# Designing an antibody against a CPCC protein

The target is the cysteine-rich CPCC domain-containing protein of Ferrimonas balearica, possibly a single domain of it.

Target (residues unprefixed): MSIDWFIRYCSQASREKPWARYRDRYLCPCCHMPTLTERARYEICLICFWEDDGQDSDDANEVRGGPNHDYSLSEARANFRRHQTMYRPSDHHHFKRERAARIQKMAVYFAFAEAMRRDDERLWAVALAATEAYYRQR

Starting antibody Fv (heavy chain H:, light chain L:, each numbered sequentially): VH: QVQLQQSGADLVRPGASVKLSCTASGFILRSHQWHWVKQRPEQGLEWIGRIFPPLDETKYAPKFQDKATLTADTSSNTAYLQLSSLTSEDTAVYYCGRRPSWESWGQGTTLTVSS VL: DIVMTQSQKLMSTSVGDRVSITCKASQIVGKQFAWYQQKPGQSPKPLIYLGTTKDTGVPDRFTGSGSGTDFTLTINNVQSDDLADYFCLQAFNSVLTFGAGTKLELK

Structure prediction before any mutation:
Amino acid sequence: MSIDWFIRYCSQASREKPWARYRDRYLCPCCHMPTLTERARYEICLICFWEDDGQDSDDANEVRGGPNHDYSLSEARANFRRHQTMYRPSDHHHFKRERAARIQKMAVYFAFAEAMRRDDERLWAVALAATEAYYRQR
Amino acid sequence: QVQLQQSGADLVRPGASVKLSCTASGFILRSHQWHWVKQRPEQGLEWIGRIFPPLDETKYAPKFQDKATLTADTSSNTAYLQLSSLTSEDTAVYYCGRRPSWESWGQGTTLTVSS
Amino acid sequence: DIVMTQSQKLMSTSVGDRVSITCKASQIVGKQFAWYQQKPGQSPKPLIYLGTTKDTGVPDRFTGSGSGTDFTLTINNVQSDDLADYFCLQAFNSVLTFGAGTKLELK
């Protein structure tokens, strides 16, 4: 997967989801990977750590407060595209931690992306296993 | 289906510390914030704090900042609430839970602080 | 801290009545608002979250309304099973706070 593909996917999925649901998962509204088992249930995306309070593209510019503090979904999406974390650089503790985990995080990201792109059951199982390995290392 | 099993009732002396536990069945502990709530007899609910176990991130209500310590052990799917320097004001039922949930809070742990 | 005010601590009603329980936040909380039900001897159960969205399995006679700072839980055609304590919750800032509760009882 190229950097060009990543940037295009982030932009395109923010405008129009490629999937309403991929297999038994919903796309995270921030990173657009199928990491959520439900929507609007405060589930935290394992990749970007966006806490899903139901915000999506139709109200992405709002700062709702609550679980995502002073982030709008638009800002979180832009940060993920630029830095591979939802956090702004001035959020030093969160930013430094998530930047340090970038390689492992993006390995999980691209495992999900490849499974979706090919719509392949074996690649889906690989992505789910990568999730478990990722949590063990953190 | 997620089930939350809390530790049993406890009777402790003023000045002591206690550690209450909340064990989840399933994988959900890693995907949500875990919250603790205090309810004194015939009173409302007070939010104590929350923990996100994968990152060991905590937040406390100001009232509980020097009273409560939240920890978790992801290998046992167990969250802990430690209360220090106990007084009669700490006599309450303590709930753990995740919000919002189709499986409500745990069954509660009654703590009695008595001289 | 955001103060959540439930001005009525106790409401008496009859089966079949319509009851409205109110909650006022000391500042705008928007969609980061919820209602909980607690029956005697039980843990709190969610009714309404994200301001006005009913949780799964909540009877149609329960309705959440309001926005910003003023929120109302309405129970149409009250049943004896609805006799409980009702608490509002704000989750707008990083410190969550509950209202003091409203007890619903039969006349």

All structures and outcomes here are computed predictions, judged at the binding interface, and none is measured.

## CDR-H2 and the light-chain contacts

What happens when the starting design takes H:L55->A, H:R99->K and L:Y49->T?

Result: The variant ranks lower. In CDR-H2, alanine still touches R97 but no longer reaches F49, and the framework threonine loses the tyrosine's packing on R41. H:K99 gains a salt bridge with E51, apparently too little to compensate.

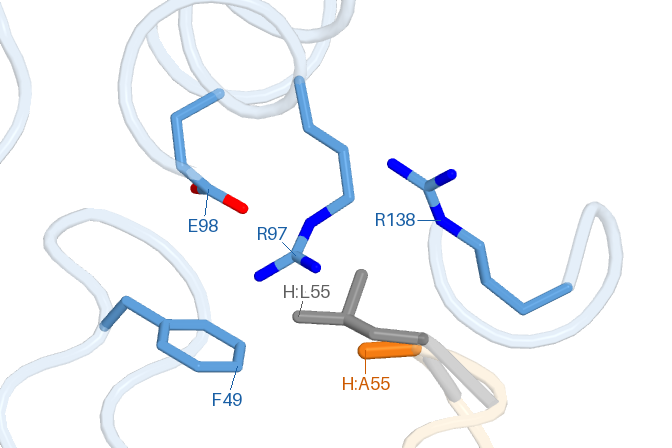
H:L55->A beside F49 and R97, with the old side chain gray, the new one orange and target residues blue. Throughout, dashed lines are the polar contacts of just the one model drawn; the text counts only contacts that most of the models share.

What about H:L55->E, with L:Q32->N and L:A91->T?

Result: The ranking is about level. Glutamate keeps both leucine contacts and adds bonds to Y134 and R138, but lies near the like-charged E98. The shorter L:N32 trades hydrogen bonds to Y42, D53 and G65 for one to the R64 backbone. Gains and losses may cancel, so the start remains the running best.

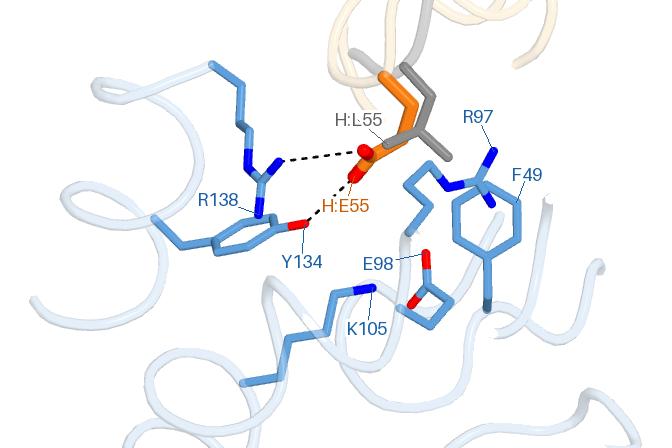
H:L55->E among F49, R97, E98, Y134 and R138.

How do L:Y49->N, L:F92->L and L:S94->L fare?

Result: Together they rank lower. In CDR-L3, L:L92 keeps the backbone hydrogen bond with G66 but loses the ring's packing on R64 and G65, while L:N49 lets go of R41. Removing two aromatic faces probably outweighs the new packing of L:L94 on H69.

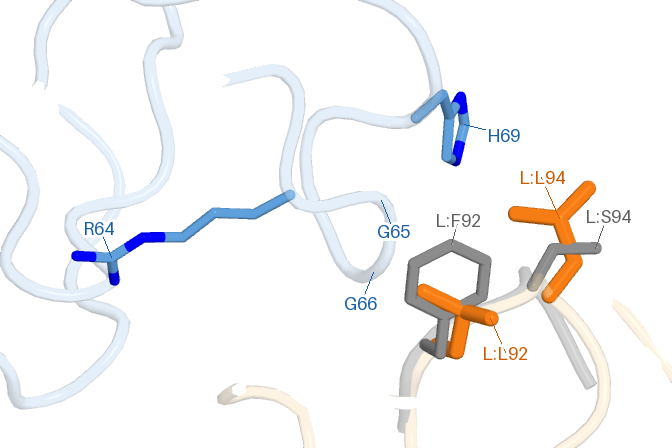
L:F92->L and L:S94->L with R64, G65, G66 and H69.

Where do H:P54->E, L:Q32->L and L:N93->Q leave the design?

Result: It ranks lower, and the antibody shifts on the target. Leucine cannot make the side-chain hydrogen bonds of L:Q32, and glutamate gives up the proline's packing on Y135. Salt bridges to E132 and R97 also disappear, so the cause is hard to localize.

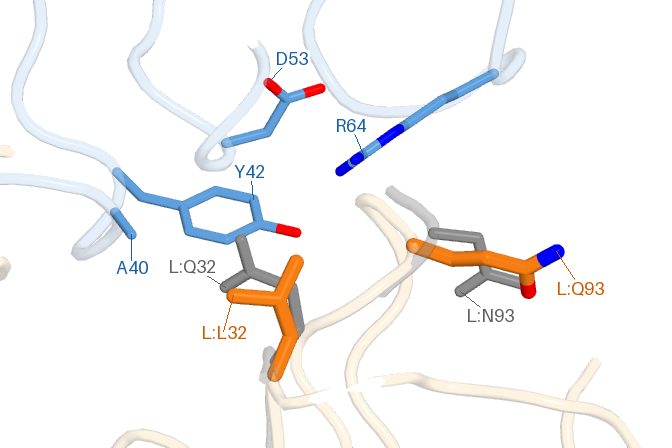
L:Q32->L and L:N93->Q near Y42, D53 and R64, with the old binder laid onto the new pose.

## CDR-H1 and the charged contacts

What follows from H:R30->V, H:P54->S and L:L50->F?

Result: This variant ranks below the running best. Valine in CDR-H1 keeps contact with Y135 but loses the E132 salt bridge, and serine only grazes the surface near where proline rested. L:F50 packs on R64 in place of D53. Weaker cover of Y135 is one plausible cost.

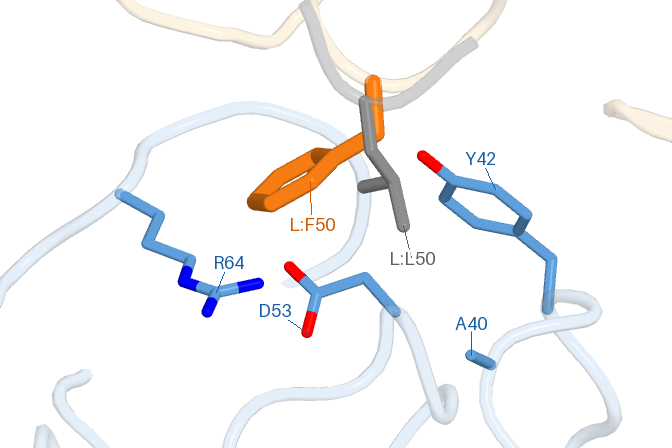
L:L50->F near Y42, D53 and R64.

And if the changes are H:R30->Q, L:L50->T and L:D55->L?

Result: The design again ranks lower. Salt bridges to E132 and R41 both go, and packing on Y135 and D53 fades to a brush. The likely trouble is that nothing replaces them.

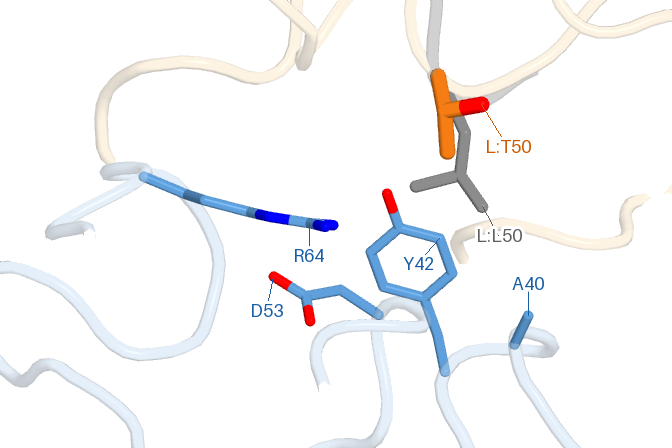
L:L50->T near Y42 and D53.

What do H:P54->L, L:A91->V and L:N93->Q do?

Result: They rank lower. Leucine reaches F49 and R138 as well as Y135, and valine meets Y42, so the added packing does not explain the outcome. Perhaps the loop needs proline's rigidity, or perhaps it matters that H:E103 now approaches the like-charged E38.

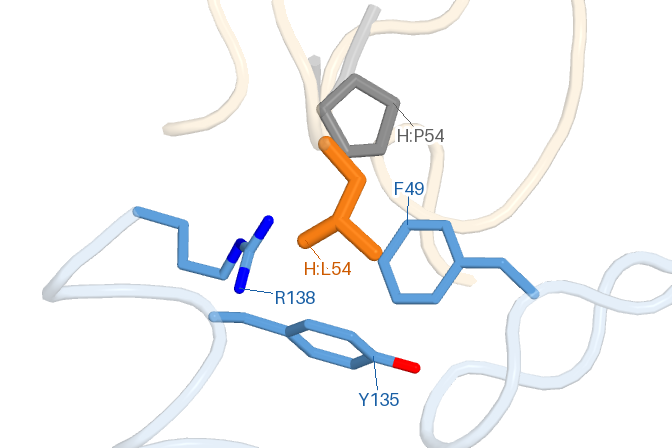
H:P54->L with F49, Y135 and R138.

How does the interface take H:R30->K, H:E57->K and L:D55->R?

Result: The variant ranks far lower. H:E57 and L:D55 had paired with R97 and R41, and their positive replacements, which arginines would repel, find no stable partner. H:K30 keeps its charge yet hardly reaches E132 or Y135. Three salt bridges vanish at once, a likely reason for the drop.

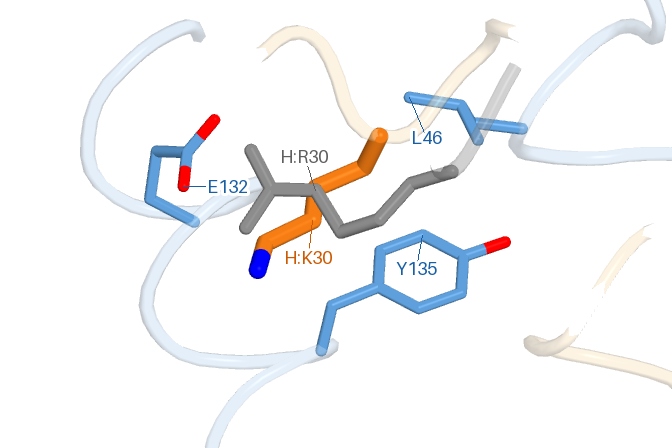
H:R30->K near E132 and Y135.

What comes of three tyrosines, H:R30->Y, H:W102->Y and L:F92->Y?

Result: The ranking hardly moves, and the running best stands. L:Y92 reproduces the phenylalanine's contacts, H:Y102 adds packing on R41, and H:Y30 stays on Y135 without the E132 salt bridge. That bridge therefore looks replaceable.

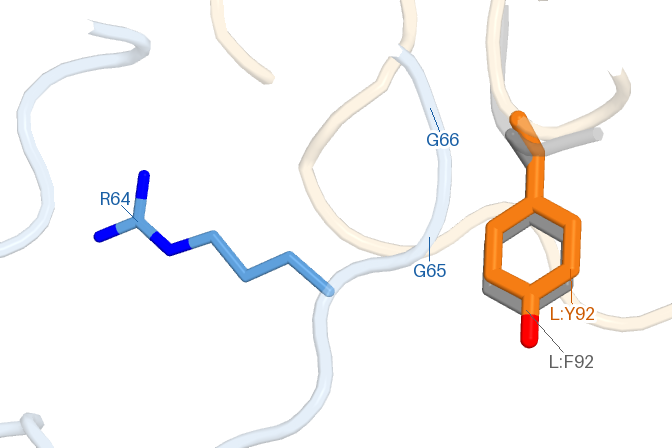
L:F92->Y with R64, G65 and G66.

What is the effect of H:R30->L, H:S31->Q and L:D55->N?

Result: This variant ranks higher and becomes the running best, with all three changes carried forward. H:L30 covers both L46 and Y135, a nonpolar pairing that the other residues tried here do not make. H:Q31 keeps the backbone bond with I44, while its longer side chain hydrogen-bonds to E43 and packs on L46. These gains plausibly outweigh the lost salt bridges to E132 and R41, though no change is tested alone.

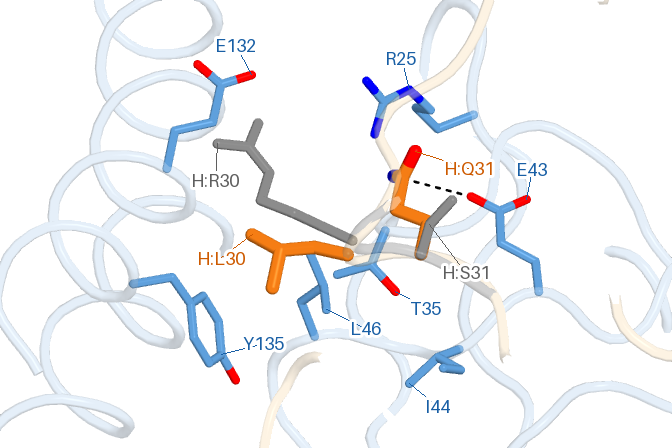
H:S31->Q and H:R30->L with E43, I44, L46, E132 and Y135.

## The surfaces around F49 and Y42

How does this running best respond to H:I28->P, H:P54->E and H:L55->V?

Result: It ranks far lower. In the running best, H:P54 nestles against I44, F49 and Y135. Glutamate gains a salt bridge with R138 but keeps only F49 of those three, suggesting that nonpolar fit matters more here. The backbone hydrogen bonds to R138 and R97 are lost too. H:P28 makes no lasting contact, though it could alter its loop's shape.

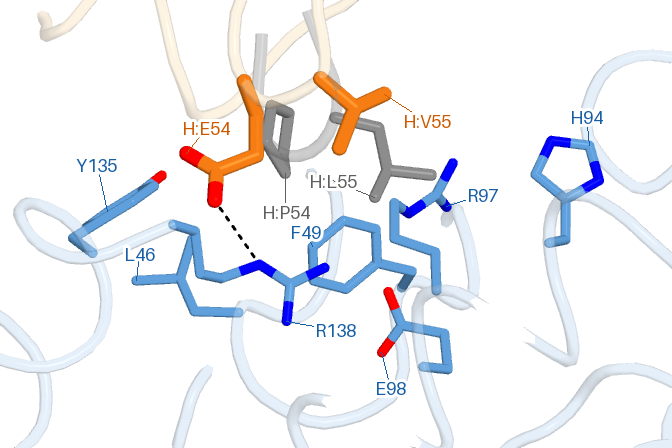
H:P54->E and H:L55->V with F49, R97, Y135 and R138.

What happens with H:W102->I, L:N55->L and L:A91->Y?

Result: The design ranks higher, and these changes join the running best. Where alanine merely brushed G66, L:Y91 both packs on and hydrogen-bonds to Y42, which neither threonine nor valine achieves. H:I102 gives up packing on R41, while H:R99 now bonds to that residue's backbone and pairs with E38. L:L55 remains marginal. The tyrosine and the new H:R99 contacts are plausible sources of the gain, but cannot be separated.

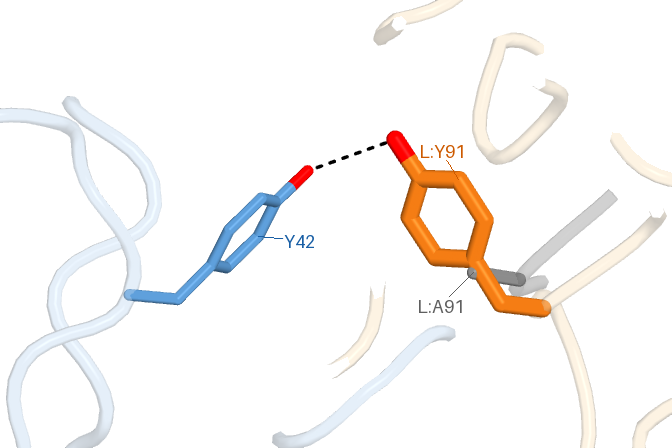
L:A91->Y beside Y42.

Where do H:P54->G, H:L55->T and L:L55->F land?

Result: They rank far below the running best. Glycine keeps the backbone bond to R138 but loses all packing on I44, L46, F49 and Y135, and probably loosens the loop. Threonine, branched like valine, also loses the backbone bond to R97. L:F55 only skims R41, as leucine did.

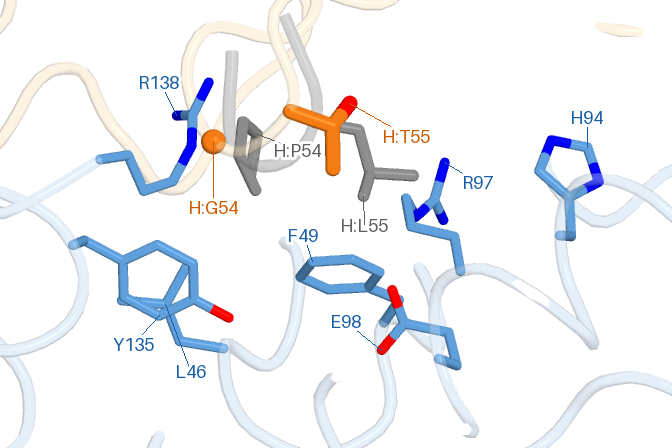
H:L55->T and H:P54->G with L46, F49, R97, Y135 and R138.

What about H:Q31->Y, H:Q33->I and L:Y49->Q?

Result: This variant ranks far lower, and no reliable binding arrangement is predicted. The replaced side chains had hydrogen-bonded to E43, E51 and R41, respectively. Disturbing all three may unseat the antibody, but there are no dependable new contacts to interpret.

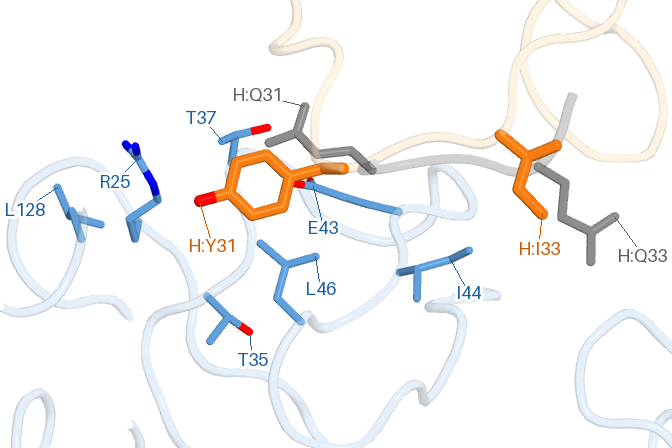
H:Q31->Y and H:Q33->I near T35, E43 and I44.

## What the target asks of a binder

The best design overall carries H:R30->L, H:S31->Q, H:W102->I, L:D55->L and L:A91->Y. It ranks far higher than the start, and its interface is predicted with confidence.

Final design: VH: QVQLQQSGADLVRPGASVKLSCTASGFILLQHQWHWVKQRPEQGLEWIGRIFPPLDETKYAPKFQDKATLTADTSSNTAYLQLSSLTSEDTAVYYCGRRPSIESWGQGTTLTVSS VL: DIVMTQSQKLMSTSVGDRVSITCKASQIVGKQFAWYQQKPGQSPKPLIYLGTTKLTGVPDRFTGSGSGTDFTLTINNVQSDDLADYFCLQYFNSVLTFGAGTKLELK

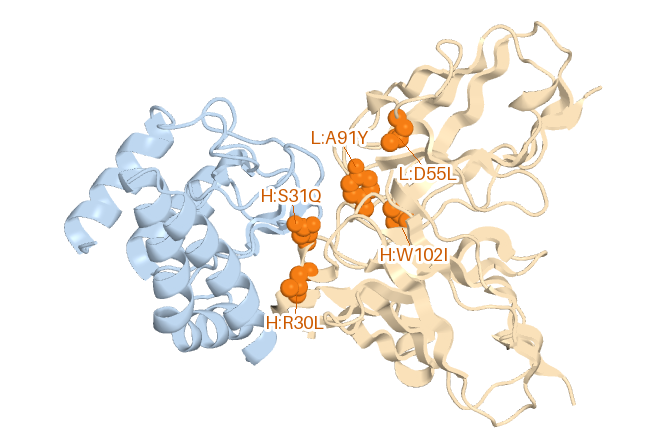
The final complex, with the target pale blue, the binder pale orange and side chains that differ from the start as orange spheres.

The predictions favor nonpolar cover of I44, L46, F49 and Y135 by H:L30, H:F52, H:P54 and H:L55. Every variant replacing that proline ranks lower, always alongside other changes. They also favor glutamines at H:31 and H:33 to hydrogen-bond with E43 and E51, while H:R99 and H:E103 pair with E38 and R41.

On the light chain, the favored pattern is tyrosines at L:49 and L:91 around R41 and Y42, a hydrogen-bonding amide at L:32, and an aromatic ring at L:92 against R64 and G65.

The predictions argue against small or beta-branched residues at H:55, positive charges at H:57 and L:55, and giving up polar contacts with nothing in return. The starting salt bridges from H:R30 and L:D55 appear dispensable when close packing and new hydrogen bonds take their place.